The target is a molybdopterin cofactor biosynthesis MoaD-related C-terminal domain-containing protein from unclassified Chloroflexota.

Target sequence, possibly a single domain: MFQHIYELRSMPLWLLQIYLEEVNGILQENGWYIGPGWRAKIEKMNDFHIGSLSVGQVRLEWWGDEVANKEILPKLEQKMIRAGG

Starting antibody Fv, numbered sequentially along each chain: VH: DVQLQESGPSLVKPSQTLSLTCSVTGDSISNSHWSWIRKFPGNRLEYMGYVTSSGNTLYNPSLKSRISITRDTSKNQYYLDLNSVTTEDTATYYCANGGLEYWGQGTLVTVSA VL: DIVLTQSPATLSVTPGNSVSLSCRASQSVGNNLHWYQQKSHESPRLLIKFASQLESGIPSRFSGSGSGTDFTLSINSVETEDFGMYFCQQSESPLFTFGGGTKLEIK

Backbone model:
């Protein structure tokens, strides 16, 4: 499996959870989302600061096989680019 | 492009259930989460809740015992049911996508005896 | 709930002048603050997302700034089509909330 790490600004944790569900992820007791040929974990990070500007950060750790990274991950990436929800 | 259209009655009597339909075109509702919002007389907007692609919901706590948001993916529609309405539920009701980027045109629902 | 307080409630302006509208959040929302315009008999229209990102198709005279709790929508050289209601909305919480609105009207 191949790893992809995302540090996402302006992405609330609750919304990333919804996006993982939208690509058929199922939350496990250990905090990982599991889908066909992939697994992912998300966590809230400390806010990012530049001067007086403060923005939230979340970390997405993704592991996918070749098929998941070709067919599923791009759909998730597109959702993470969209504004607001 | 995604388009949303509300439909349902414009007049509902107190104690009845307000039922609205949102018809979505330009995308499948199974790929996203979907929202209901209302605007009261006097221009106050209230987020009512959403339904997710897996059928999970979030409801505004002020409405929790009275609200239900459901969907029918075969019709590409989702629904609002608000039971036990009072005159305070008179508002323009909007459906919108989860990120509130695309809105329906709104439908005024008046609750009156 | 995250309360958004908009000021002023009404802002009277002569077309051609510039204005700023304020939105203050009761707790930090980072940059998860969005601005909408609503004209009479229309649905809300997204103008600015994530505090400062101009939505596609919105005129460049609109801009947004701020983060955390204090946010500003600016309109440079107001035009007659800009009159109407302006709302801020936060998405930091899954329970979205809106400000009370600012009415922009002709002076």
């Amino acid at each position: 499996m191949f790893q992809h790490i995302y540090e996402l600004r302006s992405m609330p944790l609750w919304l990333l959870q919804i996006y993982l569900e939208e690509v058929n992820g199922i939350l496990q007791e250990n905090g990982w989302y599991i889908g066909p040929g992939w697994r992912a974990k998300i966590e809230k990070m400390n806010d990012f600061h530049i001067g007086s500007l403060s923005v939230g950060q979340v970390r997405l750790e993704w592991w996918g096989d070749e098929v998941a990274n070709k067919e599923i991950l791009p759909k998730l990436e597109q959702k993470m680019i969209r504004a607001g929800g | 492009d995604v388009q949303l259209q509300e439909s349902g009655p414009s007049l509902v009597k107190p104690s009845q259930t307000l039922s609205l339909t949102c018809s979505v075109t330009g995308d499948s509702i199974s790929n996203s989460h979907w929202s209901w919002i209302r605007k009261f007389p006097g221009n106050r907007l209230e987020y009512m809740g959403y339904v997710t692609s897996s059928g999970n919901t979030l409801y505004n706590p002020s409405l929790k015992s009275r609200i239900s948001i459901t969907r029918d993916t075969s019709k590409n529609q989702y629904y609002l049911d608000l039971n036990s309405v009072t005159t305070e539920d008179t508002a323009t009701y909007y459906c919108a996508n989860g990120g509130l980027e695309y809105w329906g045109q709104g439908t005024l629902v008046t609750v009156s005896a | 709930d995250i309360v958004l307080t908009q000021s002023p409630a009404t802002l009277s302006v002569t077309p051609g002048n510039s204005v700023s509208l304020s939105c203050r959040a009761s707790q930090s929302v980072g940059n998860n603050l969005h601005w909408y315009q609503q004209k009479s008999h229309e649905s809300p229209r997204l103008l600015i997302k994530f505090a400062s990102q101009l939505e596609s198709g919105i005129p460049s005279r609109f801009s947004g700034s701020g983060s955390g709790t204090d946010f500003t929508l600016s309109i440079n050289s107001v035009e007659t089509e800009d009159f109407g209601m302006y709302f801020c909305q936060q998405s930091e919480s899954p329970l979205f909330t809106f400000g009370g609105g600012t009415k922009l009207e002709i002076k």

All structures and outcomes here are model predictions, and none has been checked by experiment.

The first step combines heavy-chain Gly98→Thr + light-chain Ser93→Ile, and the variant comes out far behind the starting template in the prediction. Gly98, in CDR-H3, only grazes target Gly85, and Ser93, in CDR-L3, only grazes target Trp14. The variant cannot be placed reliably on the target. Branched side chains may crowd these loops, but neither mutation can be blamed individually.

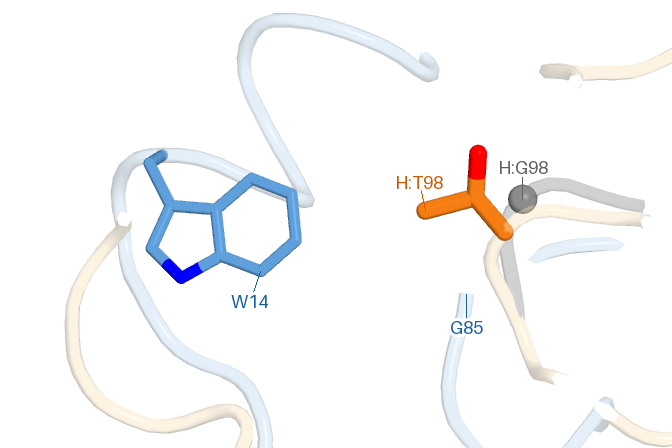
Heavy-chain Gly98→Thr overlaid on the template's pose near target Trp14 and Gly85, with the old side chain gray, the new one orange and target residues blue. In every panel, a dashed line is a polar contact in that particular model; the text counts only contacts that most of the models share.

Heavy-chain Asn31→Leu, in CDR-H1, gives a poorer predicted binder. Asn31 hydrogen-bonds to target Lys79 through its backbone, which leucine could also do in principle. The variant's pose is uncertain, and the contacts do not explain the setback.

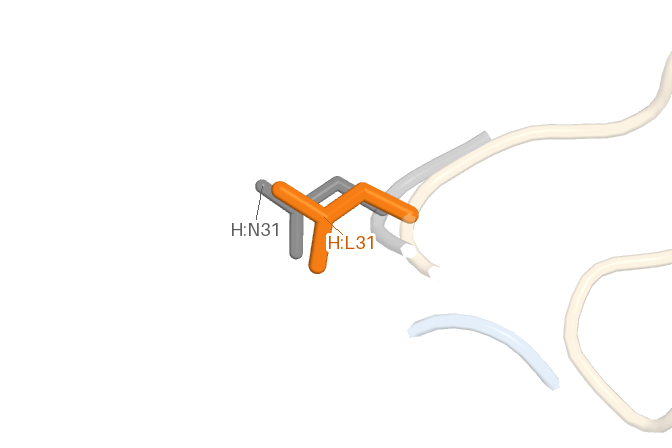
Heavy-chain Asn31→Leu, with no target residue near enough to be drawn.

Light-chain Pro94→Asn, in CDR-L3, is inferior by the score. Pro94 rests against target Trp14, while the asparagine variant has no dependable pose. Proline offers a nonpolar ring and stiffens its loop, and a flexible, polar residue probably gives up both advantages.

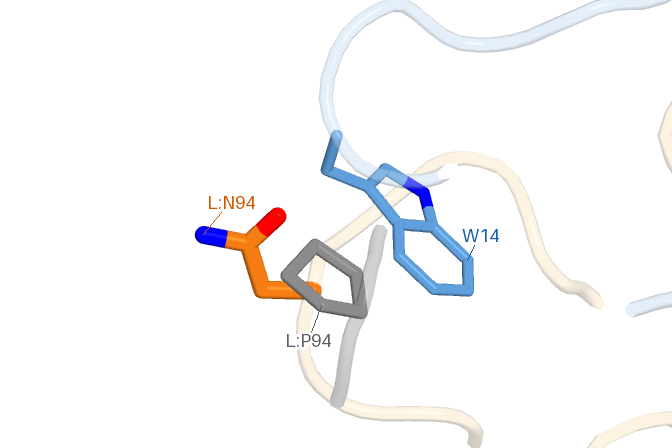
Light-chain Pro94→Asn overlaid on the template's pose beside target Trp14.

With heavy-chain Ser53→Arg, in CDR-H2, the design falls far behind in the prediction. Ser53 lies against target Glu22, so a positive charge might seem a natural partner, yet no convincing complex emerges. Arginine may simply be too long for a spot where serine sits close to the target helix.

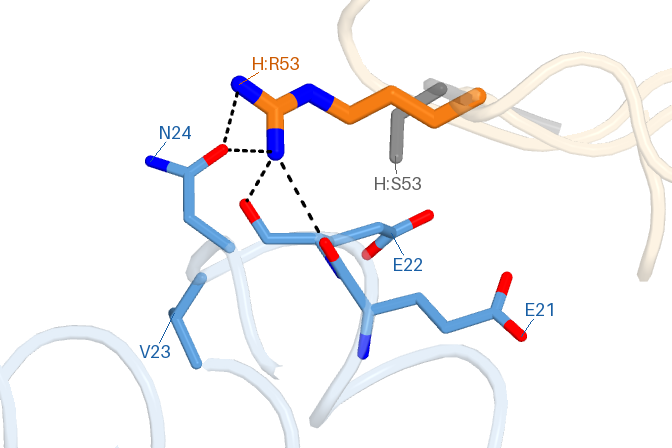
Heavy-chain Ser53→Arg near target Glu21, Glu22, Val23 and Asn24.

Heavy-chain His33→Thr, in CDR-H1, makes a poorer predicted binder. His33 contacts target Ile18 and hydrogen-bonds to target Glu22 through both backbone and side chain. The variant's placement is unresolved, but threonine is plausibly too short to cover the surface that the ring reaches.

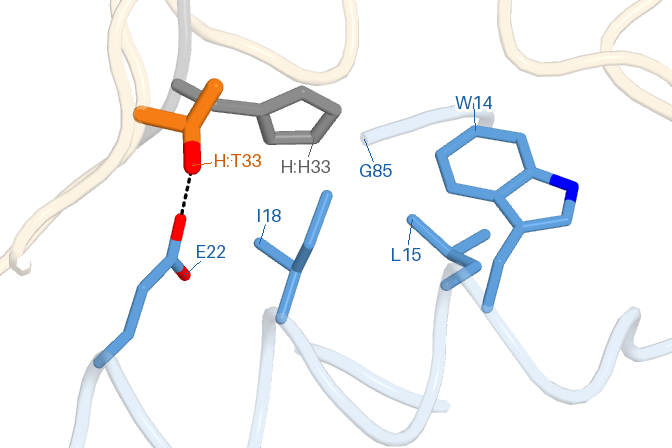
Heavy-chain His33→Thr with target Trp14, Leu15, Ile18 and Glu22.

Heavy-chain Ser54→Gly, in CDR-H2, also comes out behind in the prediction. Ser54 hydrogen-bonds to target Glu21, and glycine has no side chain to offer in its place. That loss, or a looser loop, could account for the result, although the new pose is too uncertain to tell.

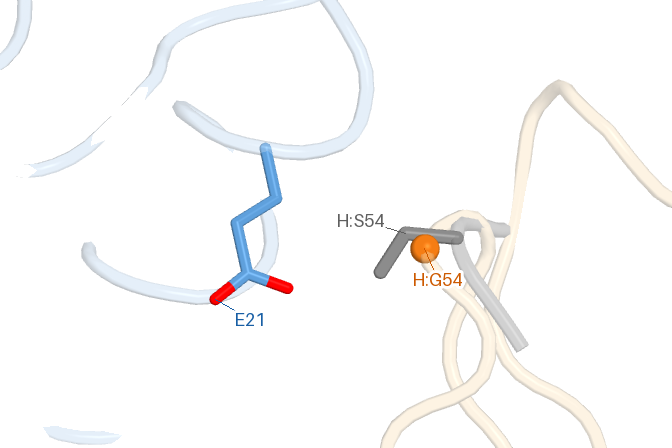
Heavy-chain Ser54→Gly beside target Glu21.

Light-chain Asn32→Ala, in CDR-L1, is far inferior by the score. Asn32 leans on Pro12 in a target loop, and the alanine variant finds no well-defined position on the target. A lone methyl group probably leaves a gap. After these steps, the starting design is still the template.

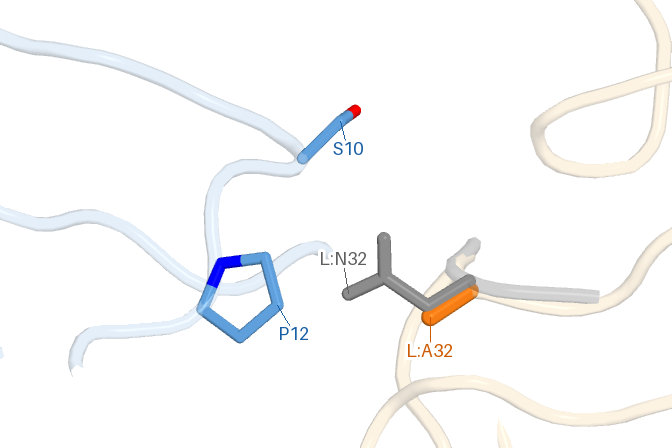
Light-chain Asn32→Ala overlaid on the template's pose near target Ser10 and Pro12.

At the same position, light-chain Asn32→Leu yields a better predicted binder. Leucine keeps the contact with target Pro12 and adds one with Ser10. It resembles asparagine in shape but is nonpolar, which likely suits the proline ring. Set beside alanine, it suggests that the position needs enough bulk to reach the target loop. This variant becomes the template.

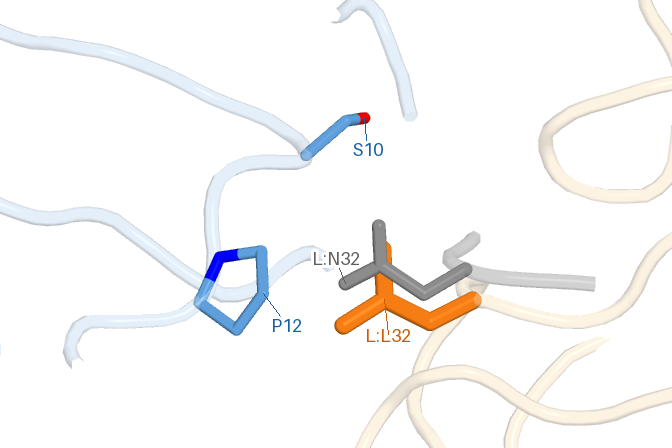
Light-chain Asn32→Leu with target Ser10 and Pro12.

The next step pairs heavy-chain Ser53→Arg + light-chain Phe50→Trp and lands far behind the new template in the prediction. In the template, Ser53 touches target Glu22, and Phe50 of CDR-L2 lies against target Ser10, Ala83 and Gly84. The variant has no trustworthy pose. Since the arginine alone already caused a large drop, this step says little about the tryptophan.

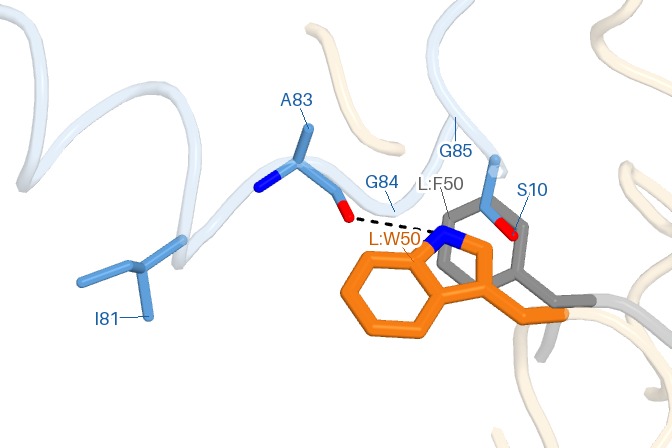
Light-chain Phe50→Trp near target Ser10, Ile81, Ala83, Gly84 and Gly85.

Light-chain Ser93→Gly produces a much poorer predicted binder. Ser93 merely brushes target Trp14, so direct contacts do not explain the drop, and the variant's pose is unclear. Its CDR-L3 neighbors Ser91, Glu92, Pro94 and Phe96 all engage Trp14 in the starting design, and glycine may make that loop too flexible to hold them in place.

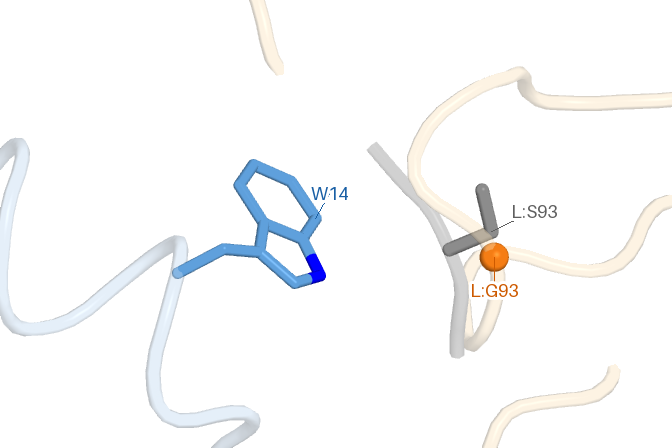
Light-chain Ser93→Gly overlaid on the template's pose beside target Trp14.

Heavy-chain His33→Trp is far superior by the score. In the current template, histidine contacts target Ile18 and makes a backbone hydrogen bond to Glu22. Tryptophan keeps both and extends to target Trp14 and Leu15. Its broad indole ring appears to cover the hydrophobic face of this helix, consistent with the setback from the smaller threonine. The backbone hydrogen bond from light-chain Ser91 to target Trp14 disappears, evidently an affordable loss. Trp33 is carried forward.

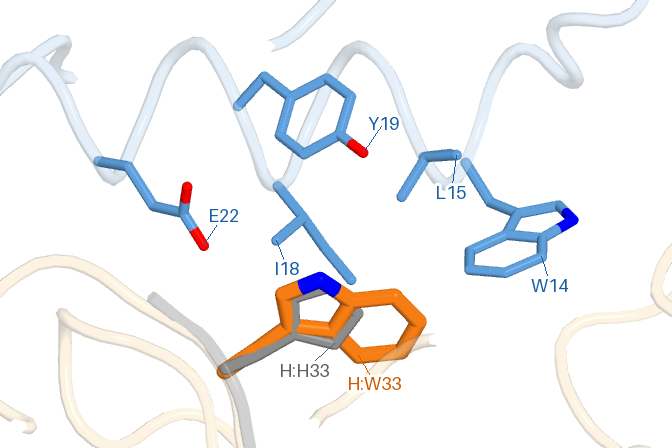
Heavy-chain His33→Trp with target Trp14, Leu15, Ile18, Tyr19 and Glu22.

Heavy-chain Gly99→Glu + light-chain Asn31→Leu comes out ahead in the prediction. Gly99, in CDR-H3, has no consistent contact with the target, whereas glutamate hydrogen-bonds to target Tyr19 and lies against Arg82, forming a salt bridge with it. Nearby heavy-chain Glu101 gains a salt bridge to the same arginine.

In CDR-L1, the mutation at position 31 trades a hydrogen bond to target Ser10 for nonpolar packing against the strand residues Leu53 and Val55. Light-chain Phe50 also loses touch with Ser10. Each mutation makes chemical sense, one matching a charge and the other a hydrophobic patch, but their shares of the gain cannot be separated. Both enter the template.

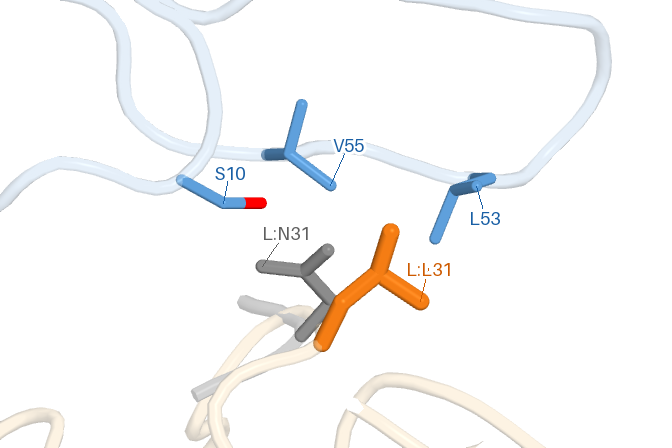
Light-chain Asn31→Leu with target Ser10, Leu53 and Val55.

Light-chain Leu32→Trp gives a far poorer predicted binder. Like leucine, tryptophan touches target Ser10 and Pro12, and it adds contact with Met11 and a hydrogen bond to the Ser10 backbone. The contacts alone therefore do not explain the outcome. The large ring may strain the fit, which would leave leucine as a happy medium between alanine and tryptophan. Leu32 stays.

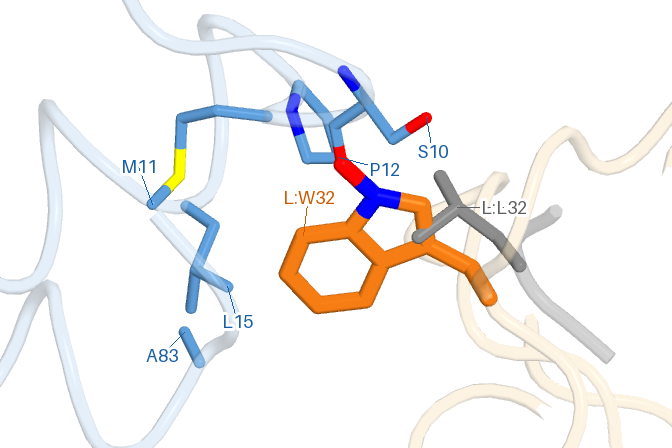
Light-chain Leu32→Trp among target Ser10, Met11, Pro12, Leu15 and Ala83.

Heavy-chain Ser54→His is about level with the template by the score. Serine's hydrogen bond to target Glu21 gives way to one with that residue's backbone, and histidine also lies against Glu21 and Asn24, hydrogen-bonding to the latter. Meanwhile, heavy-chain Ser53 loses a hydrogen bond to the backbone of target Glu22. Gains and losses seem to cancel, so serine is retained.

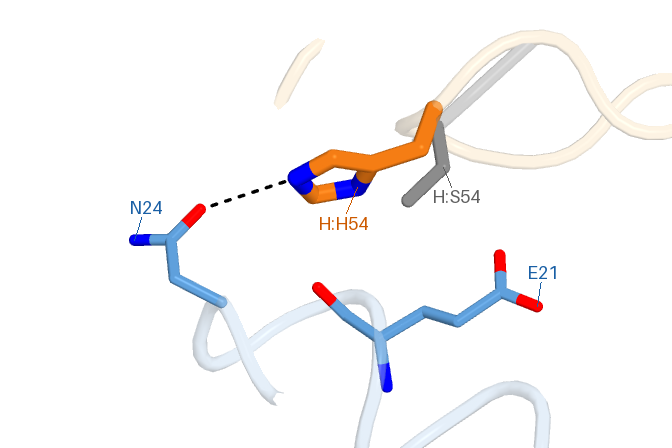
Heavy-chain Ser54→His with target Glu21 and Asn24.

Light-chain Gly30→Tyr, in CDR-L1, leaves the prediction essentially unchanged. Glycine scarcely reaches target Ser54, while tyrosine spreads over target Asp47, Ser54 and Val55 and hydrogen-bonds to Asp47. The added contacts bring no clear benefit, perhaps because they are offset by the cost of displacing water and fixing a large side chain in place. The template keeps glycine.

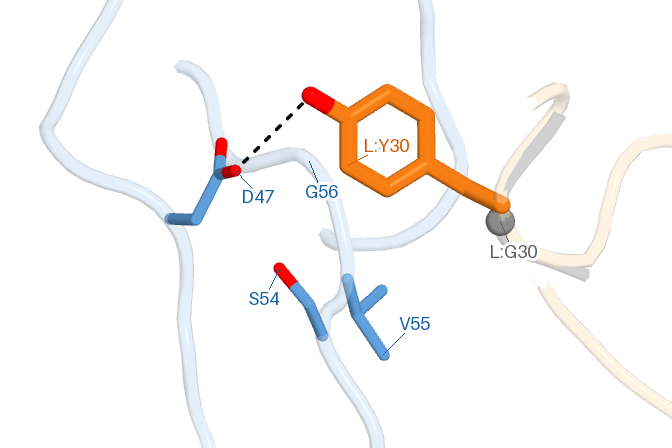
Light-chain Gly30→Tyr near target Asp47, Ser54, Val55 and Gly56.

The best design overall carries heavy-chain His33→Trp + Gly99→Glu and light-chain Asn31→Leu + Asn32→Leu. It is a far better predicted binder than the starting antibody, and its interface is modelled with confidence.

Final sequence: VH: DVQLQESGPSLVKPSQTLSLTCSVTGDSISNSWWSWIRKFPGNRLEYMGYVTSSGNTLYNPSLKSRISITRDTSKNQYYLDLNSVTTEDTATYYCANGELEYWGQGTLVTVSA VL: DIVLTQSPATLSVTPGNSVSLSCRASQSVGLLLHWYQQKSHESPRLLIKFASQLESGIPSRFSGSGSGTDFTLSINSVETEDFGMYFCQQSESPLFTFGGGTKLEIK

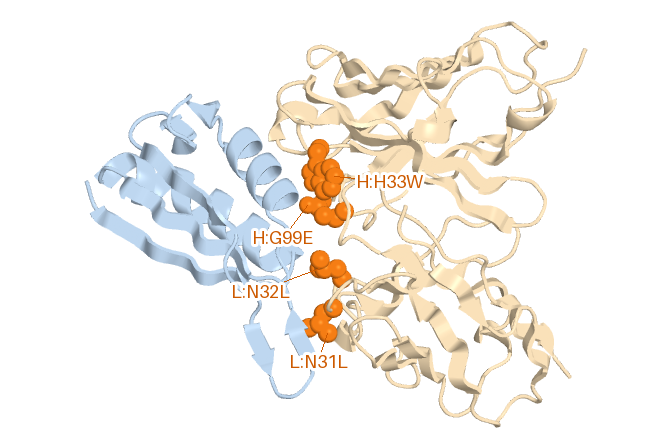
The whole final complex, with the target pale blue, the antibody pale orange and the side chains that differ from the start as orange spheres.

For this target, the predictions favor broad hydrophobic coverage of the helix bearing Trp14, Leu15 and Ile18. A large aromatic at heavy-chain position 33 provides it, with heavy-chain Tyr50 and Thr52 against Ile18 and light-chain Pro94 and Phe96 against Trp14. Beside target Pro12, a medium-sized nonpolar residue does best at light-chain position 32. Leucine at light-chain position 31, facing target Leu53 and Val55, and an acidic residue at heavy-chain position 99, facing target Tyr19 and Arg82, are favored as a pair. Near target Glu21 and Glu22, the predictions support a small residue at heavy-chain position 53 and a side chain able to hydrogen-bond at 54.

The changes to avoid, by the same predictions, are shrinking heavy-chain position 33, making light-chain position 32 very small or very large, and placing leucine at heavy-chain position 31, arginine at 53 or glycine at 54. In CDR-L3, Ser93 and Pro94 are best left as they are. Throughout, a side chain whose size and chemistry fit its site appears to matter more than one that simply touches more of the target.